# Fitting a nanobody to a helical surface

A helical surface that mixes leucines with charged residues poses a chemical problem: a binder must cover the greasy parts without burying charges that have no partner. Here that surface belongs to an ATP-binding protein from Betaproteobacteria, possibly a single domain of it. Every structure and outcome below comes from computation, not measurement.

Target: MHWRIFCECAQDRNVIFYYEGYFSQTIIAAVSDAVKMRTEQVGAANTTRRKLFSSFIEMTQNIIHYSVDAYVTQDNRQFNNEVRHGSICISTQAGRFYLHCANPVNAAVAHQLQQKLEHLRSLTIDDIKREYKRTLRSETPDDSKGAGLGLLTVARDASAPLEFEFTPIENSDHMLFYLKATI

Starting nanobody: QVQLVESGGGLVQAGGSLRLSCAASGATVDDLFITWFRQAPGKEREFVAAVSAYSSGTTYLPSVKGRFTISRDNAKNTVYLQMSSLKPEDTAVYYCGGADTLADFLGGKYNYWGQGTQVTVSS

Structure prediction before any mutation:
């Protein structure tokens, strides 16, 4: 892709922030600051900024949870130093904010995610809100529950049903998982 | 304590029908996200169908959509999987799993499992 064409596409979609790479806490903090500054600059309402920030955090946690592309940091003396590859794009158009993320997943995970996201899409917003409250009353935290709660939180706060797509990665058994939230 | 018990499996000819039952105790089926899975020999367990705990929401594996129907009977505290137009490739052990919350379901956590029921479809 020619660099000028990339810049023109980003300008046409009012891209606020784009990152592709491994998601460390330092990267997440930097993106968070950039998003906060740009949403203030465009005059977004406080409610919209909170939903966008919350959805950004949950969508990056989804990348960390689901991405099959992992890199262990140089400090091997600490376990859990693994960071995960993905991308996130935040843009605005016609008064709405769009969060696009993508990461690679293995085929088994892709199939399971597709079925779960199709089920989530079949639910009403009232069903989603009810289940969110039910989950908060639960007394037993769990890592798998944490990932499911993230998707549920984004679905609750989005102004439209979540959009998703799975595409084959050339010369790989893996699929590229795309997720889009409209705030 | 919540328990799930599958029944209704058996041997059937291709093109035939079976109805599987997932009977719950210790919780009502309308408080659970019930999912049917199946596992053929040498293959990973795969999702077949799911029904929402409180709505008419259902989801199906594409290869069974239009042939299988999941339903909930609250009076009998049972979730059914009606299987029609059965094919040899539907041969598997069928399991029901129950998730307490939508978040558990979305995260792939099933709190309760049945022991399975064998379905064999002959050609």
């Amino acid at each position: 892709m020619h660099w000028r064409i990339f810049c023109e596409c980003a300008q046409d979609r009012n891209v606020i922030f784009y990152y592709e790479g491994y998601f460390s806490q330092t990267i997440i903090a930097a993106v968070s600051d950039a998003v906060k500054m740009r949403t203030e600059q465009v005059g977004a309402a406080n409610t919209t900024r909170r939903k966008l920030f919350s959805s950004f955090i949950e969508m990056t946690q989804n990348i960390i949870h689901y991405s099959v592309d992992a890199y262990v940091t140089q400090d091997n003396r600490q376990f859990n130093n693994e960071v995960r590859h993905g991308s996130i794009c935040i843009s605005t158009q016609a008064g709405r904010f769009y969060l696009h993320c993508a990461n690679p997943v293995n085929a088994a995970v892709a199939h399971q995610l597709q079925q779960k996201l199709e089920h989530l899409r079949s639910l009403t917003i009232d069903d989603i809100k009810r289940e969110y409250k039910r989950t908060l009353r639960s007394e037993t935290p769990d890592d798998s529950k944490g990932a499911g709660l993230g998707l549920l939180t984004v679905a609750r706060d989005a102004s439209a049903p979540l959009e998703f797509e799975f595409t084959p990665i050339e010369n790989s058994d893996h699929m590229l998982f795309y997720l889009k939230a409209t705030i | 304590q919540v328990q799930l018990v599958e029944s209704g499996g058996g041997l059937v000819q291709a093109g035939g029908s079976l109805r599987l039952s997932c009977a719950a105790s210790g919780a009502t089926v309308d408080d659970l996200f019930i999912t049917w899975f199946r596992q053929a020999p040498g293959k990973e367990r795969e999702f077949v169908a799911a029904v929402s705990a409180y709505s008419s929401g259902t989801t199906y594996l594409p290869s069974v959509k239009g042939r299988f129907t999941i339903s909930r009977d609250n009076a009998k505290n049972t979730v059914y999987l009606q299987m029609s137009s059965l094919k040899p490739e539907d041969t598997a052990v069928y399991y029901c799993g129950g998730a307490d919350t939508l978040a558990d379901f979305l995260g792939g956590k099933y709190n309760y499992w049945g022991q399975g029921t064998q379905v064999t479809v002959s050609s």

Numbering runs sequentially along each chain, not by an antibody scheme. All changes are in the binder, and each mutant is compared with the parent sequence, the best design so far.

## 1. G to D at position 108

The starting design has no reliable placement on the target, so the contacts of this CDR3 glycine are unknown. With aspartate, predicted binding is essentially unchanged, and the parent sequence stays. D108 forms a salt bridge with target K116, apparently for no net gain.

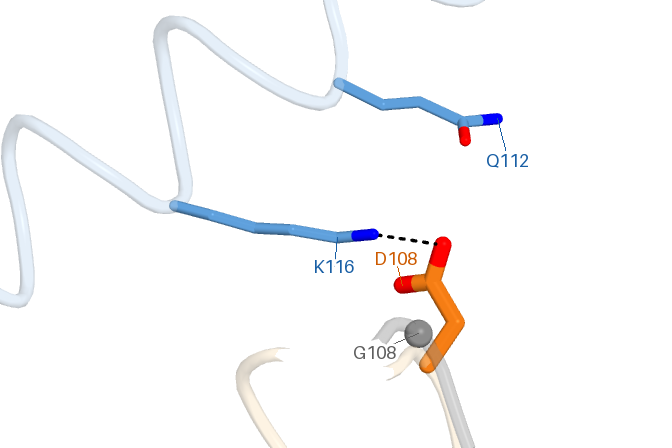
G to D at position 108, with the old residue gray, the new one orange, and target Q112 and K116 blue. Throughout, dashed lines are the polar contacts of just the one model drawn; only those that persist from model to model count as bonds in the text.

## 2. F to L at position 105

F105, also in CDR3, has no known partners yet. Trading its ring for leucine leaves predicted binding about the same, and the mutant still lacks a dependable placement.

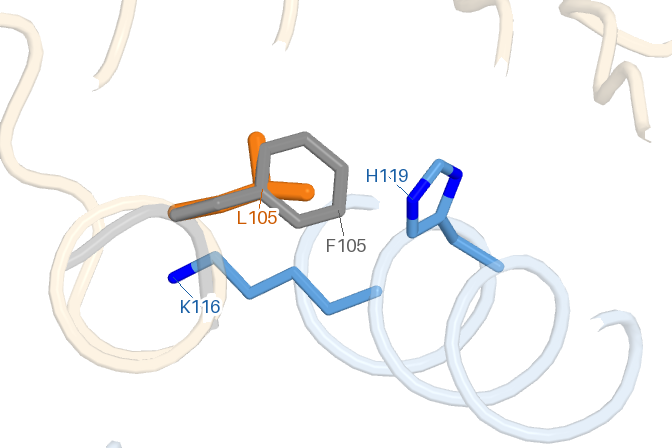
F to L at position 105, with target K116 and H119.

## 3. K to R at position 109

This change keeps a positive charge in CDR3, where the lysine's contacts are unknown. Predicted binding is effectively unchanged, and no clear interface emerges.

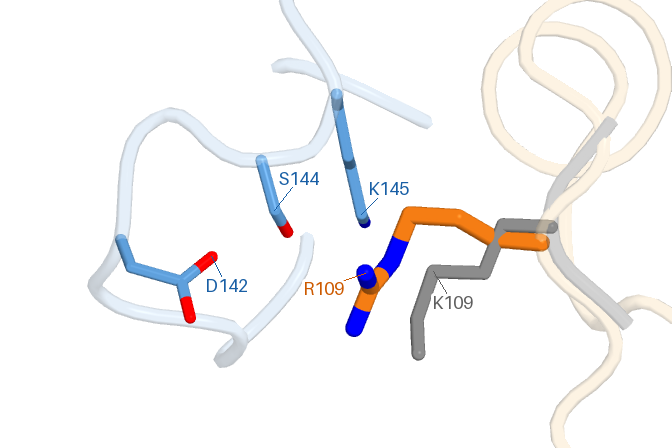
K to R at position 109, with target D142, S144 and K145.

## 4. G to A at position 108

Alanine adds a methyl group to the unplaced glycine. The change is expected to hurt, though there are no trustworthy contacts to explain why.

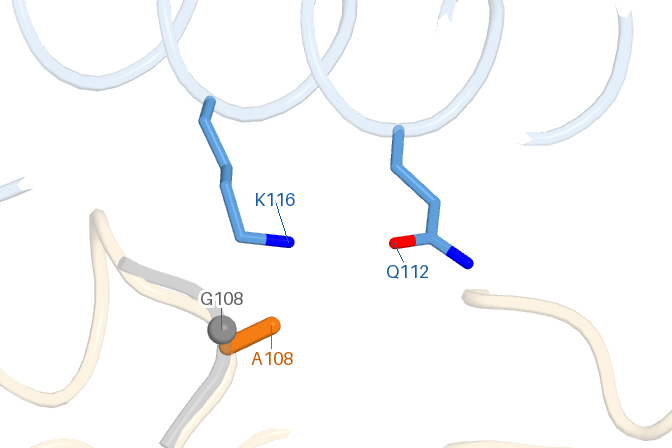
G to A at position 108, with target Q112 and K116.

## 5. D to Y at position 31, G to N at position 108

Neither D31 in CDR1 nor G108 has an established partner. Predicted binding is greatly improved, and this mutant becomes the parent sequence. Y31 makes a backbone hydrogen bond with target R134, while N108 rests against target K116. These contacts may steady two loops at once, but this comparison cannot apportion the credit.

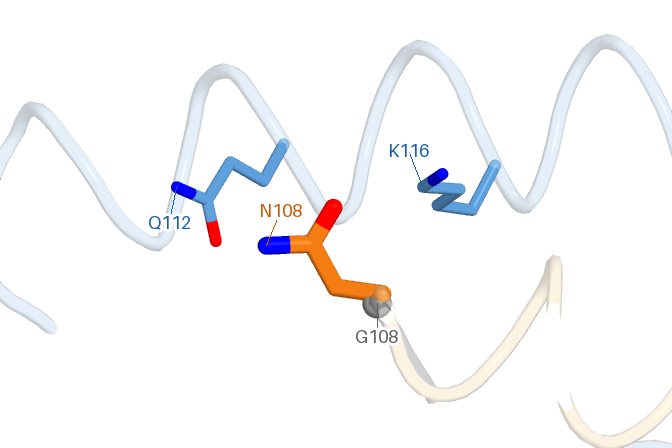
G to N at position 108, with target Q112 and K116.

## 6. A to V at position 53, L to M at position 102

A53 in CDR2 grazes target R134, and L102 in CDR3 nestles among target L123, E131 and L152. Together the changes reduce predicted binding.

V53 finds no lasting partner. M102 reaches target H119, L120, L123 and E131, but leaves L152. Despite some new contacts from binder Y31 and Y54, binder S52 and T59 lose hydrogen bonds to target H119, which may account for the cost.

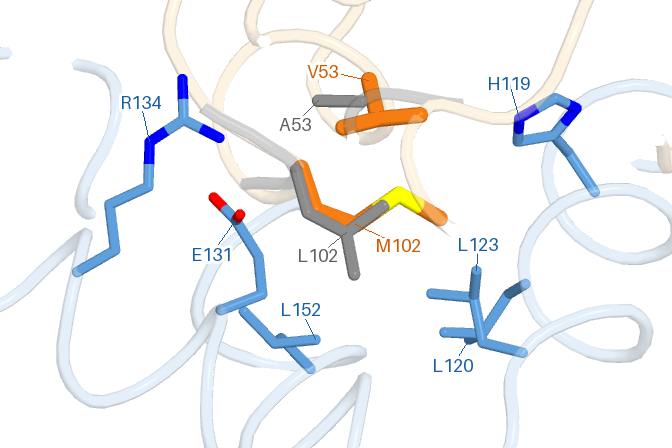
L to M at position 102 and A to V at position 53, with target H119, L123, E131, R134 and L152.

## 7. F to W at position 105

In the parent sequence, F105 lies against target K116 and H119 and makes a backbone hydrogen bond with K116. Tryptophan is expected to hurt badly. The binder no longer docks reliably, perhaps because the larger ring does not fit.

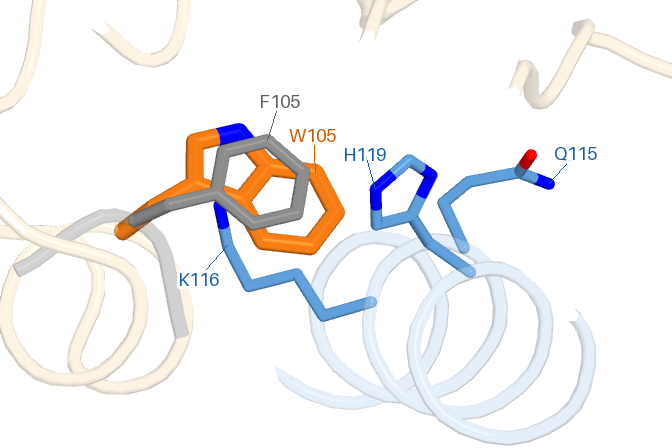
F to W at position 105, with target Q115, K116 and H119.

## 8. N to Y at position 108

N108 leans on target K116. With tyrosine, predicted binding is sharply reduced and the interface becomes uncertain. A bulky ring probably crowds a place that suits a compact amide.

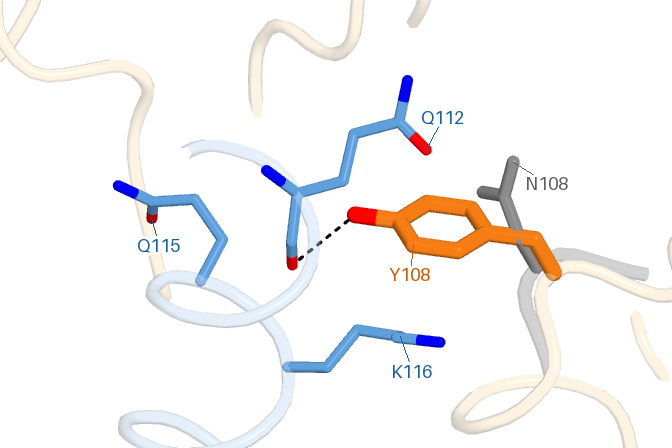
N to Y at position 108, with target Q112, Q115 and K116.

## 9. S to Q at position 52, T to K at position 101

S52 in CDR2 hydrogen-bonds to target H119, while T101 in CDR3 brushes target E131, R134 and T135. Predicted binding is reduced. The nanobody docks differently, with Q52 hydrogen-bonding to target S54 and K101 against target H65. One or both longer side chains may be incompatible with the earlier arrangement.

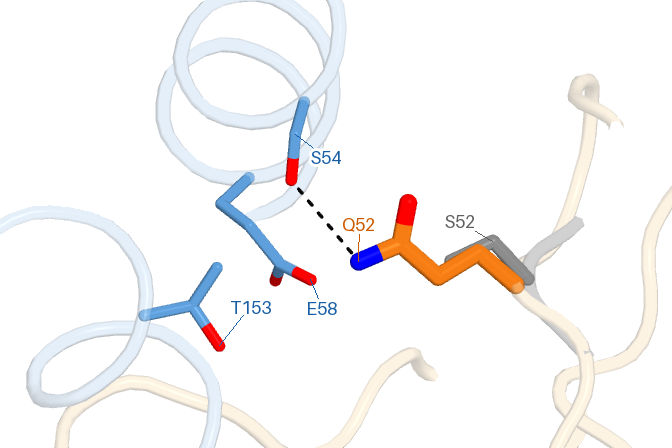
S to Q at position 52, with the old binder overlaid on the new placement, and target S54, E58 and T153.

## 10. G to Y at position 107

G107 in CDR3 makes only glancing contact with target G148. Tyrosine greatly reduces predicted binding, leaving no dependable complex. The loop may need glycine's small size or its backbone freedom.

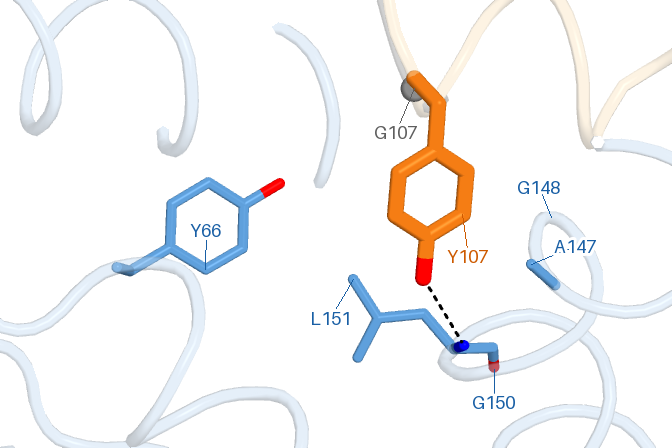
G to Y at position 107, with target Y66, A147, G148, G150 and L151.

## 11. T to L at position 101

T101, in light contact with target E131, R134 and T135, now changes alone. Leucine is expected to hurt severely, and the docking becomes unreliable. A larger, greasy side chain plausibly suits these polar neighbours poorly.

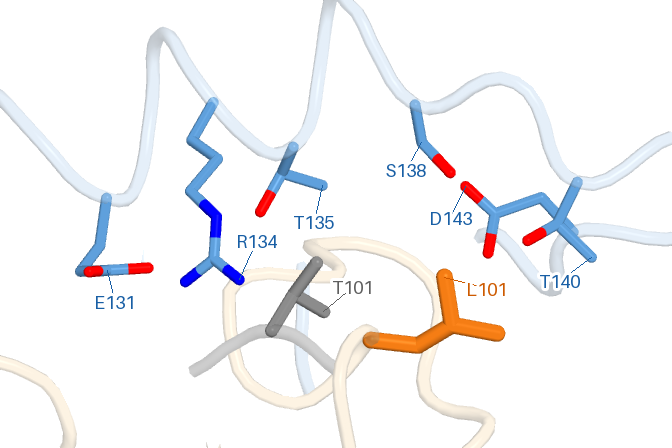
T to L at position 101, overlaid on the parent sequence's placement, with target E131, R134 and T135.

## 12. Y to H at position 110

Y110 in CDR3 hydrogen-bonds to target K116. Predicted binding is much reduced with histidine, and no clear interface remains. The shorter side chain may fail to reach the lysine.

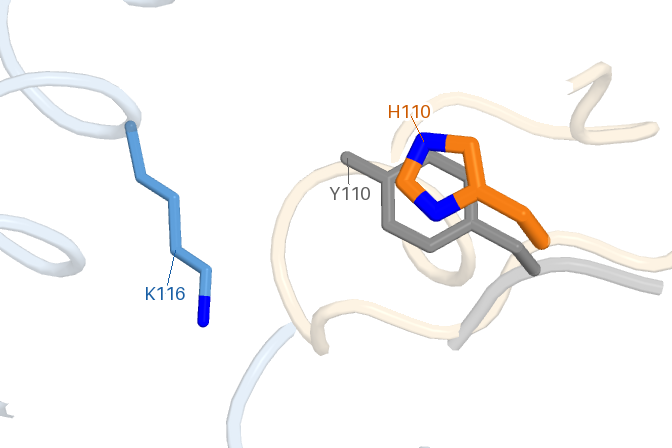
Y to H at position 110, with target K116.

## 13. Y to R at position 54

Y54 in CDR2 lies across target R130, E131 and R134, hydrogen-bonding to R134. Arginine greatly improves predicted binding and is carried forward.

R54 settles against target R130, and both it and binder A53 make backbone hydrogen bonds with that residue. These bonds may offset repulsion from target R130 and R134, although the contacts do not fully explain so large a gain.

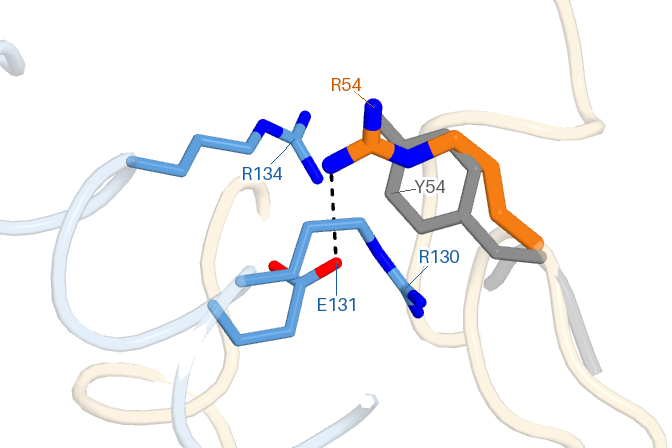
Y to R at position 54, with target R130, E131 and R134.

## 14. Y to D at position 31

Y31 makes a backbone hydrogen bond with target R134. With the original aspartate restored, predicted binding is improved, and this mutant becomes the parent sequence.

D31 has no persistent target contact, and binder A53 and D100 lose backbone hydrogen bonds to the target. However, binder R54 now lies along target R134 and forms a salt bridge with target E131, which may outweigh those losses. Since Y31 is dispensable here, N108 may have been the useful change in mutant 5.

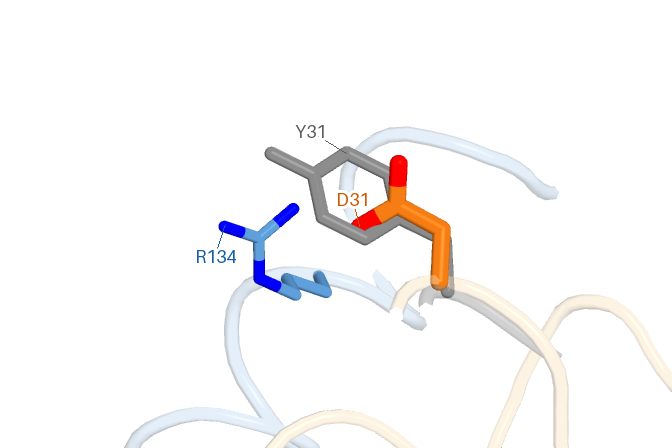
Y to D at position 31, with target R134.

## 15. R to G at position 54, N to D at position 108

R54 engages target E131 and R134, while N108 touches target Q112 and K116. This pair is expected to hurt.

D108 keeps both contacts and adds a salt bridge to target K116, and binder D31 and D100 gain backbone hydrogen bonds with target R134. G54 merely skims target R130. Losing the arginine is a plausible cause, but neither change is isolated.

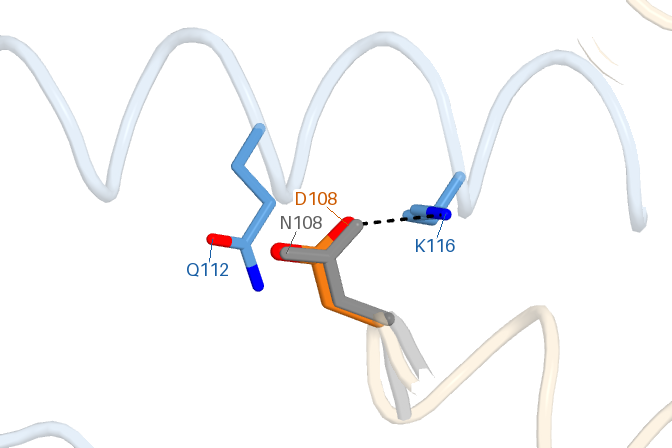
N to D at position 108, with target Q112 and K116.

## 16. R to K at position 54, L to K at position 102

R54 pairs with target E131, and L102 sits among target L123, E131 and L152. With two lysines, predicted binding is greatly reduced and the placement is uncertain. Burying a charge beside leucines is probably costly, though the change at 54 may contribute.

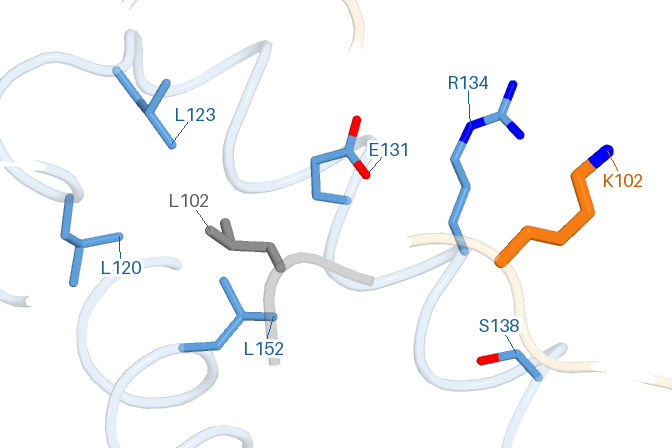
L to K at position 102, overlaid on the parent sequence's placement, with target L120, L123, E131 and L152.

## 17. A to P at position 50

A50 in CDR2 only just reaches target H119. Proline is expected to hurt greatly. The binder shifts: its T59 leaves target H119 for Q115, its L61 meets target H111, and its R54 comes away from target R134. Proline may distort the strand supporting CDR2.

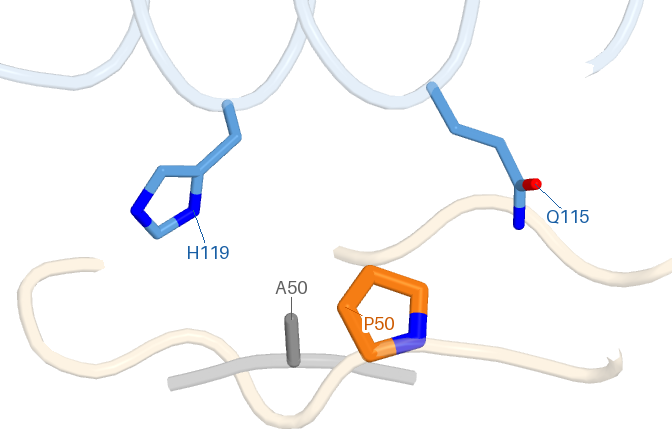
A to P at position 50, with target Q115 and H119.

## What this target wants from a binder

The best design is mutant 14, whose predicted binding is greatly improved over the start. It retains two changes: Y to R at position 54 and G to N at position 108.

Final nanobody: QVQLVESGGGLVQAGGSLRLSCAASGATVDDLFITWFRQAPGKEREFVAAVSARSSGTTYLPSVKGRFTISRDNAKNTVYLQMSSLKPEDTAVYYCGGADTLADFLGNKYNYWGQGTQVTVSS

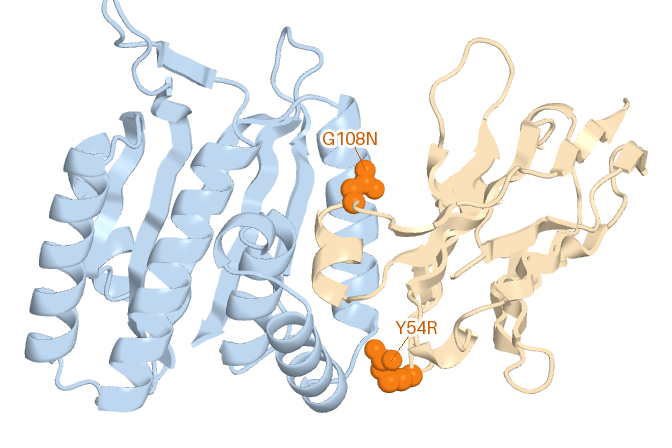
The final complex, with the target pale blue, the binder pale orange, and side chains that differ from the start as orange spheres.

The predictions favor a hydrophobic CDR3 core. Binder L102 and L106 together cover target L120, L123 and L152, A103 meets target L149, and F105 lies against target K116 and H119. Outside that loop, binder F33 and F47 rest on target E131 and Q115, respectively.

Around this core, they favor polar side chains of particular lengths: a compact asparagine at 108 and tyrosine at 110 for target K116, small hydroxyls at 52 and 59 for target H119, and arginine at 54 for target E131, despite nearby positive charges.

They disfavor extra bulk at binder positions 101, 105, 107 and 108, histidine at 110 and proline at 50. Replacing binder S52, R54 or L102 also looks unfavorable, although that evidence comes only from paired changes. In these models, a residue with little target contact is not necessarily free to change, and an added salt bridge does not guarantee a gain.